Nanobody substitutions against a MazG domain

The starting design is a nanobody of 113 residues, modelled against the putative catalytic core domain of the NTP pyrophosphohydrolase MazG from the Burkholderia cepacia complex. Every structure and binding outcome described here is computed, and none is measured.

Starting nanobody: DVQLVESGGGLVQPGGSLRLSCAASESISDVIALAWYRQGPGEQRELVAVIVLQGFIYYADSVKGRFTISRDNAKNMVYLLMSNLRPEDTAVYYCNRNRPKPWGQGTQVTVSS

Target: MIDLNAISDRHYAWVERMGWHNKTVLESLALIASEIGEAAGECLGGFSIPERFGEELADIILRCVDLAKTEGVNLNEQVAIALQETEWVTDTASERITEVLIDFGKWCNTARKTPLGPDFGAAMGKVVARVIDLAARHRIDLHTAVQLKLEKNALNGTRGRPI

Backbone model:
Amino acid sequence: MIDLNAISDRHYAWVERMGWHNKTVLESLALIASEIGEAAGECLGGFSIPERFGEELADIILRCVDLAKTEGVNLNEQVAIALQETEWVTDTASERITEVLIDFGKWCNTARKTPLGPDFGAAMGKVVARVIDLAARHRIDLHTAVQLKLEKNALNGTRGRPI
Amino acid sequence: DVQLVESGGGLVQPGGSLRLSCAASESISDVIALAWYRQGPGEQRELVAVIVLQGFIYYADSVKGRFTISRDNAKNMVYLLMSNLRPEDTAVYYCNRNRPKPWGQGTQVTVSS
């Protein structure tokens, strides 16, 4: 069972202990964009290595949950709403990652124009909902991928990866 | 045409339990998200719980810890196990999916002391 709010609380507390909460919202979005780019690269490569793709999706999730805590977003609720409201009209992984990029672009525009408000959390929820859908359709256990990434971070620290 | 038929409602005393069922006429194996909603007298329909194919589950705060959503893809069934029922849980309960179908008739749950 994936509890995005619980993952958010745990990951945020770890990042806070490491002293790495000094990024602006726009800087955080740039880092999320880089993770989406890595995931898109897996789709274009005709990926047959689900572990790599799952790791990239987990990186997107972890950056989103940290930002959700920072900005006071109830991510469980926003994702649940988005999953019921979002129309999924595409069939391929490449098309689905493109829909992630479209919704991410809308999120970025919302963040640029309206620094605070309910639209920020809703836009984040749509992006995360699409990542969850993508993982489900490719039979990626996103919960396990996130837990493995959290364990890697705890073991290795993020000092070697300051971004 | 996919049909979702709710059942299992009834009259129950506070503190009681009920298990609601939602039968789908077609396979739900590829349905990403399934949900239960409820509508109380004079109220708008509200989301109660969602279950996603890979195990993400959401509960409204008003039911968290008391209700359990589950799905059985092999039987094309979605369930809502309701425990420790309260009068405010009185409503018509509906199931639906992430590309929603027209609402069914629902199943009435009445919790009265």

Numbering runs sequentially along each chain and follows no antibody scheme. In CDR2, binder F56 nestles among target I2, L4, V79 and L83, while binder Y58 lies along the helical target residues N76, E77 and A80. Binder Q54, G55 and I57 meet target A136, I2 and M1, respectively. In CDR1, binder I32 rests against target D133 and R137, and in CDR3, binder R99 forms a salt bridge with target E87. From the framework, binder Y37 hydrogen-bonds to target Q84 and binder L47 touches target A80.

Each variant is made from, and compared with, the reference, meaning the best design so far. All substitutions are in the binder.

1. What do A35H in CDR1 and G55L and I57V in CDR2 do to complex formation? It is predicted to be disfavoured. In the reference, binder A35 grazes target Q84, G55 shares a backbone hydrogen bond with target I2, and I57 touches target M1. The variant has no reliable placement on the target, so its contacts cannot show which substitution is responsible.

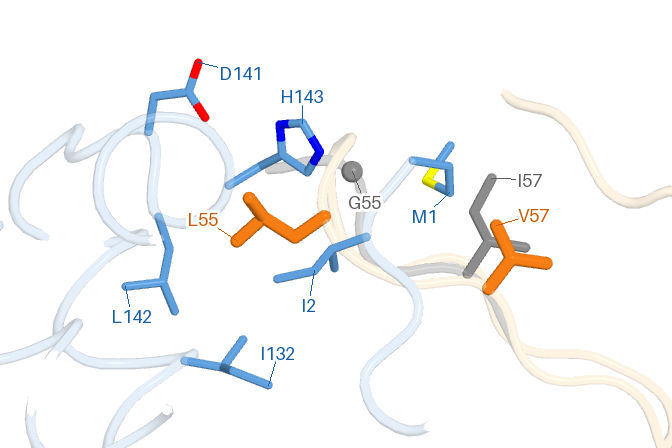
G55L and I57V near target M1, I2, I132 and L142, with old side chains gray, new ones orange and target residues blue. Throughout, dashed lines are the polar contacts of just the one model drawn; the description keeps to bonds found in a majority of the models.

2. Should G55F be avoided? Yes, predicted binding drops. Binder G55 meets target I2 through its backbone, and with phenylalanine here the nanobody finds no dependable position. A large, rigid ring may fit poorly beside the target's N-terminus, though other side chains need not behave alike.

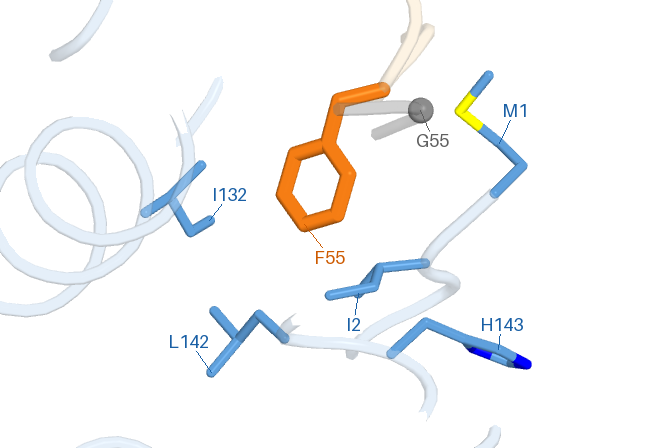
G55F near target M1, I2, I132 and L142.

3. In what direction, if any, do I32M, G55F and R99K move binding? Downward, by prediction. Binder I32's contacts with target D133 and R137, and binder R99's salt bridge to target E87, give way to an uncertain arrangement. G55F is already unfavourable alone, so this says little about the methionine or lysine.

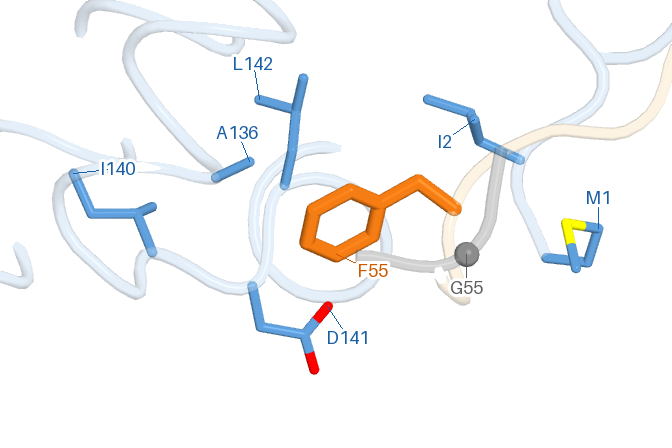
G55F near target M1, I2, A136 and L142.

4. Is the interaction likely to be reinforced by F56Q? No, it is predicted to be undermined. Binder F56 sits among the nonpolar target residues I2, L4, V79 and L83, whereas the glutamine variant has no trustworthy fit. A flexible polar amide is probably a poor replacement for a ring in such oily surroundings.

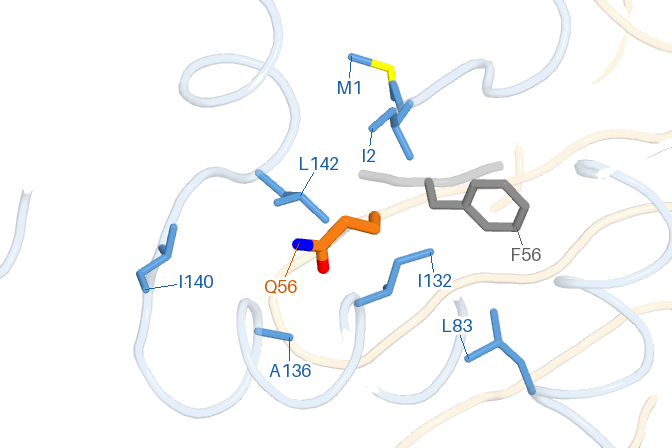
F56Q near target I2, L83, I132 and L142.

5. Does Y58N weaken or strengthen the association? It weakens it in the prediction. Binder Y58 covers target N76, E77 and A80, and with asparagine no convincing complex emerges. The short side chain probably cannot cover that stretch of helix as a ring does.

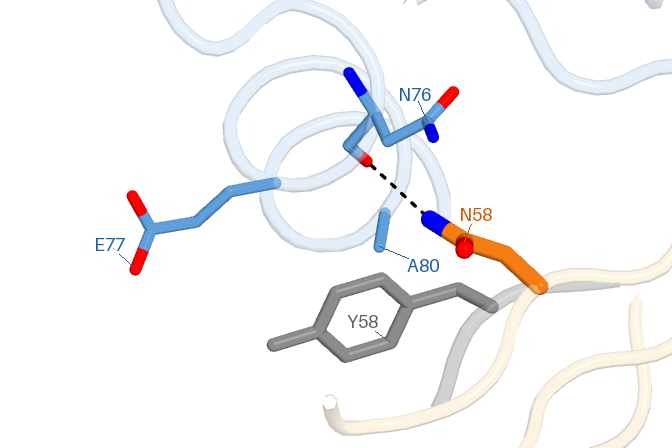
Y58N beside target N76, E77 and A80.

6. How does complex formation respond to D30N, I57F and Y58T? It is expected to be disfavoured. Binder D30 only brushes target R137, I57 meets target M1, and Y58 lies on the target helix; the variant's placement is unresolved. Losing the ring at 58 is a plausible cause, given variant 5, but the other substitutions may contribute.

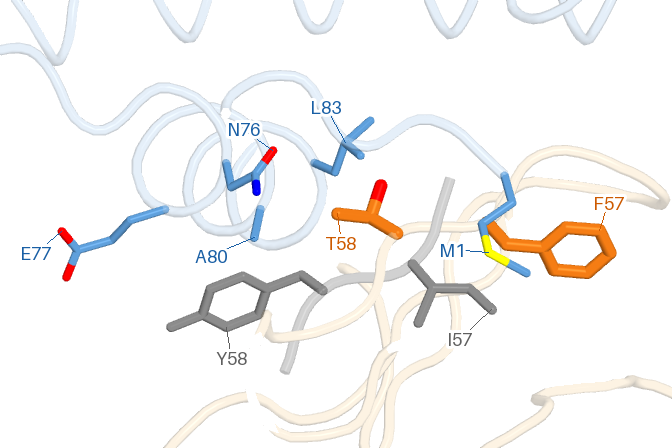
Y58T and I57F near target M1, N76, E77 and A80.

7. Should I32L, in CDR1, be avoided? No, it boosts predicted binding. Binder I32 touches target D133 and R137, while L32 keeps D133 and reaches target W88. Binder D30 also gains a hydrogen bond involving the backbone with target R137. Leucine branches farther from the main chain than isoleucine, which may suit the tryptophan's nonpolar surface. I32L is carried into the new reference.

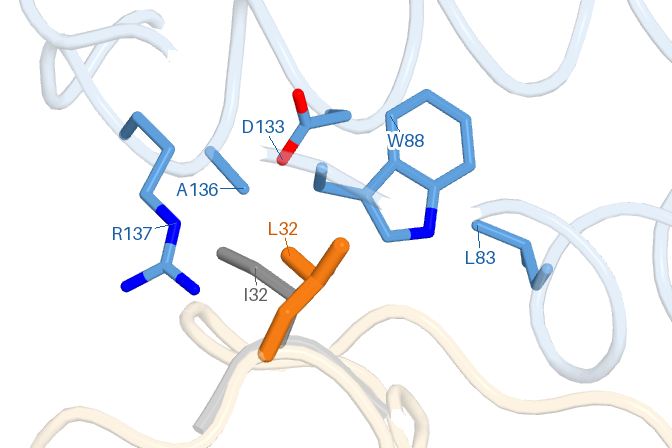
I32L among target L83, W88, D133 and R137.

8. Which way, if either, do V31D, V50A and Y58E move binding? Steeply downward, according to the prediction. Binder V31 has no lasting target contact, V50 skims target A80 and Q84, and Y58 now rests on target N76 and A80. The variant cannot be placed with confidence. Glutamate at 58 removes the ring and may put negative charge near target E77, but its share of the loss is unknown.

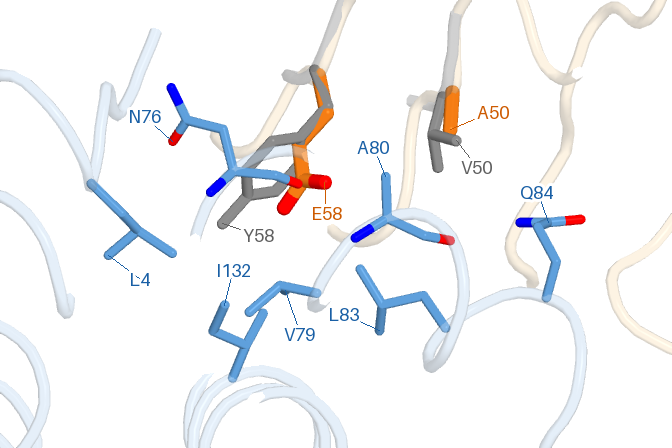
Y58E and V50A, laid onto the earlier design's pose, near target N76, A80 and Q84.

9. Are L53K, F56L and Y58Q, all in CDR2, likely to reinforce the interaction? No, they are predicted to undermine it severely. In this reference, binder L53 grazes target A136 and R137, F56 contacts target I2 and I132, and Y58 covers target N76 and A80. No dependable arrangement replaces these contacts. Removing both rings may be costly, and the lysine may also be repelled by target R137.

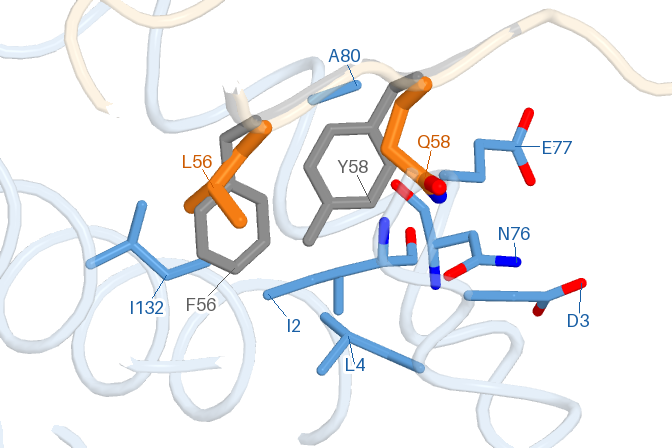
F56L and Y58Q, laid onto the earlier design's pose, near target I2, N76, A80 and I132.

10. Do D30T, A33G and F56L weaken or strengthen the association? They weaken it greatly in the model. Binder D30 is hydrogen-bonded to target R137, A33 has no persistent contact, and F56 meets target I2 and I132. The variant's position is again uncertain. Leucine may underfill the space around 56, or glycine may loosen CDR1; these effects cannot be separated here.

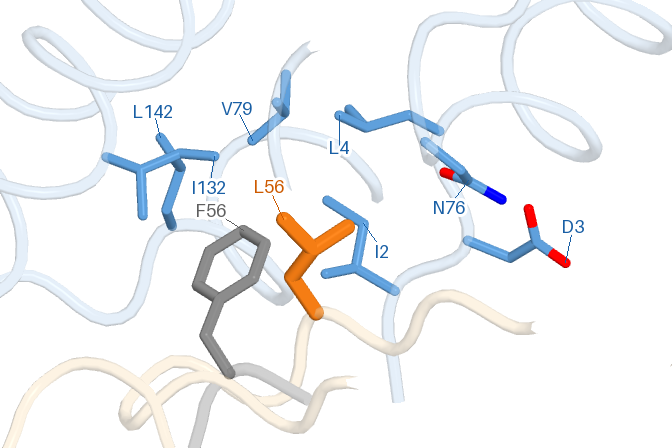
F56L near target I2, L4, V79 and I132.

11. What is the effect of Y58W on complex formation? It is predicted to be essentially unaffected. Binder W58 keeps the tyrosine's contacts with target N76 and A80 and adds target E77. Set beside Y58N, this suggests that a broad aromatic face matters more than which ring provides it. The reference keeps Y58.

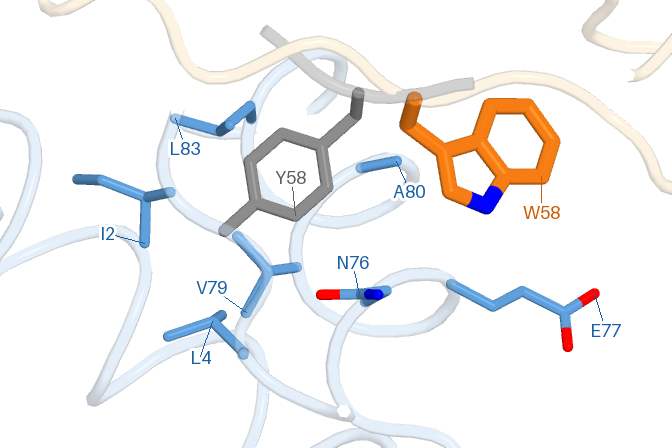
Y58W beside target N76, E77 and A80.

12. Should G55I in CDR2, together with P100N in CDR3, be avoided? No, the pair gives a large boost to predicted binding. Binder G55 has no stable contact in this reference, whereas I55 makes the backbone hydrogen bond with target I2 and nestles against target I2 and A136. Binder P100 skims target Q84, while N100 hydrogen-bonds to the backbone of target E85. Binder F56 trades target I2 and I132 for N76 and A80, binder V50 gains target A80, and binder Q54 loses target A136.

Compact, branched isoleucine may fit where phenylalanine does not, and asparagine offers hydrogen-bond donors that proline lacks. Neither is tested alone, so the credit belongs to the pair, and both enter the reference.

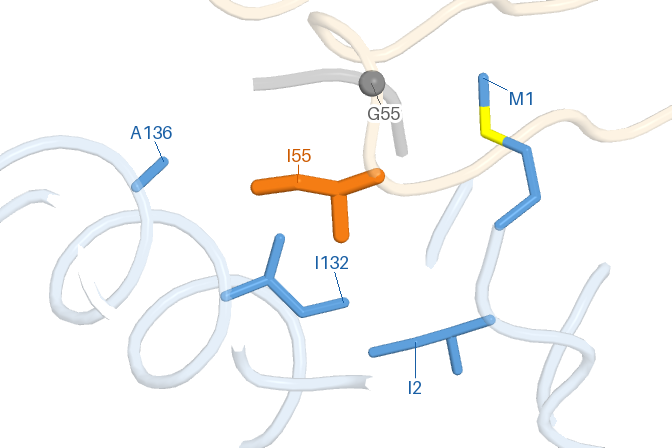
G55I among target M1, I2, I132 and A136.

13. In what direction, if any, does K101R in CDR3 move binding? Predicted binding stays about where it is. Binder K101 hardly reaches target E87, while R101 forms a salt bridge with it. The cost of shedding water from both charges may offset their attraction. The reference is unchanged.

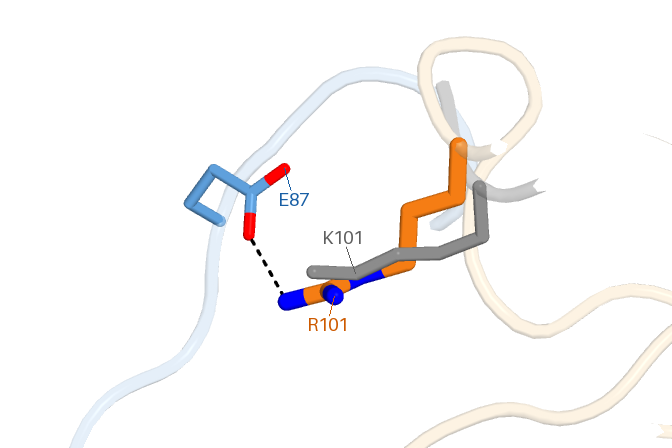
K101R beside target E87.

14. Is F56Y likely to reinforce the interaction? No, it is expected to undermine it badly. Binder F56 contacts target L4, N76, V79, A80 and L83. Y56 keeps L4, V79 and L83, adds target I2, and hydrogen-bonds to the backbone of target N76. Meanwhile binder V50 loses target A80, binder I55 loses its packing against target I2, and binder Y58 loses a hydrogen bond to target E77. Accommodating the hydroxyl seems to shift CDR2 at a cost the new bond does not repay.

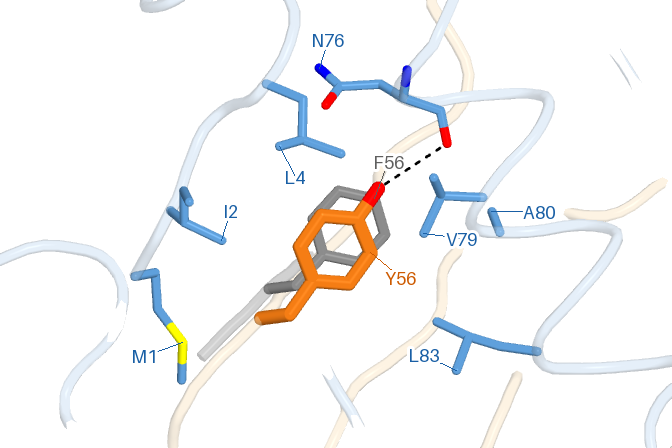
F56Y among target I2, L4, N76, V79 and L83.

15. Do V31I, V52A and K101R weaken or strengthen the association? They strengthen it, by prediction. Neither V31 nor I31 of the binder holds a target contact. Binder V52 grazes target L83 and I132, A52 grazes only L83, and R101 again bridges to target E87. Binder L32 and A33 gain target L83, and binder F56 gains target I2 as I55 loses its packing there.

Since K101R alone is neutral, the gain probably involves the other substitutions. A smaller residue at 52 may let CDR1 settle closer, but no variant isolates this. All three are carried forward.

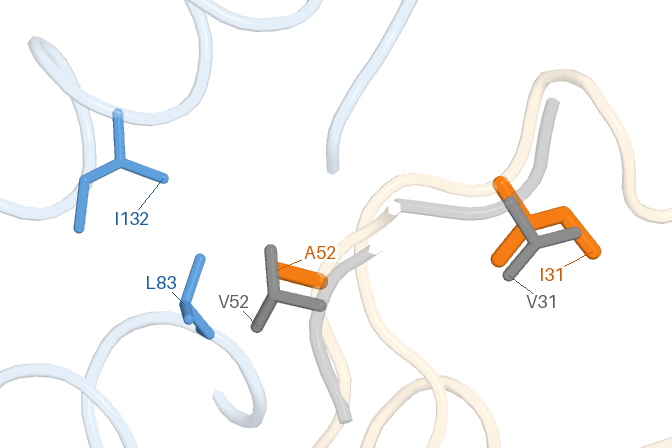
V52A and V31I near target L83 and I132.

16. How do L34M and R99T affect complex formation? They are predicted to leave it much the same. Binder residue 34 only brushes target Q84 either way. Binder R99 now shares a backbone hydrogen bond with target Q84 and rests against target E85. T99 keeps that bond and adds another to Q84's backbone, but gives up E85. Binder F56 gains target L4, while binder A33 loses target L83. These trades apparently balance, and the reference stands.

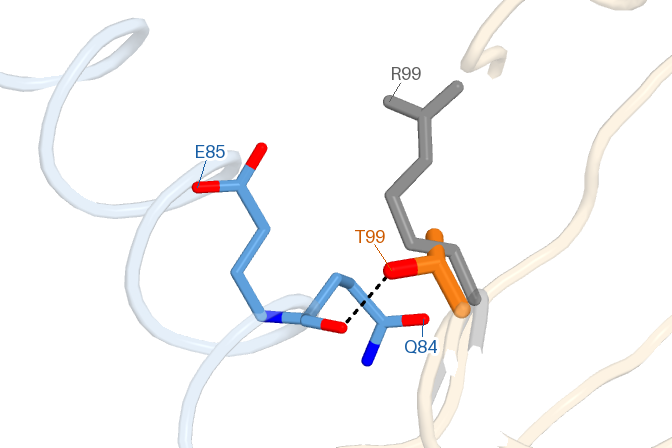
R99T beside target Q84 and E85.

The best design overall is variant 15, which carries V31I, I32L, V52A, G55I, P100N and K101R. It has a confidently modelled interface and is predicted to bind far better than the starting design.

Final nanobody: DVQLVESGGGLVQPGGSLRLSCAASESISDILALAWYRQGPGEQRELVAVIALQIFIYYADSVKGRFTISRDNAKNMVYLLMSNLRPEDTAVYYCNRNRNRPWGQGTQVTVSS

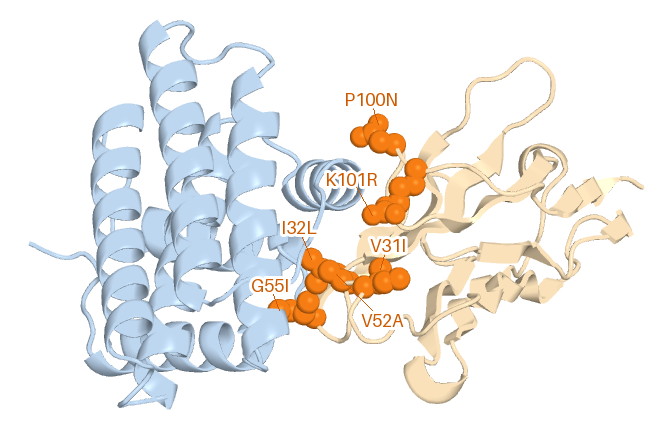
The whole final complex, with the target pale blue, the binder pale orange and side chains that differ from the start as orange spheres.

Against this target, the predictions favour a hydrophobic CDR2 core. Binder position 56 suits phenylalanine, set among target I2, V79, A80, L83 and I132. Position 58 suits a broad ring, tyrosine or tryptophan, over target N76, E77 and A80. Isoleucine at 55, introduced with asparagine at 100, bonds to the backbone of target I2 and in the final design meets target I132, A135, A136 and L142. Leucine at 32 suits target L83, W88 and D133.

Around this core, binder Y37, R97, N98 and R99 hydrogen-bond to target Q84 or T86, largely through backbone atoms, and binder R101 pairs with target E87, although that bridge alone brings no clear predicted gain. The predictions argue against phenylalanine at 55, glutamine or tyrosine at 56, and asparagine at 58. Leucine at 55 or 56 and other nonaromatic residues at 58 also fare poorly, but appear only in combinations, so the case against them is less certain.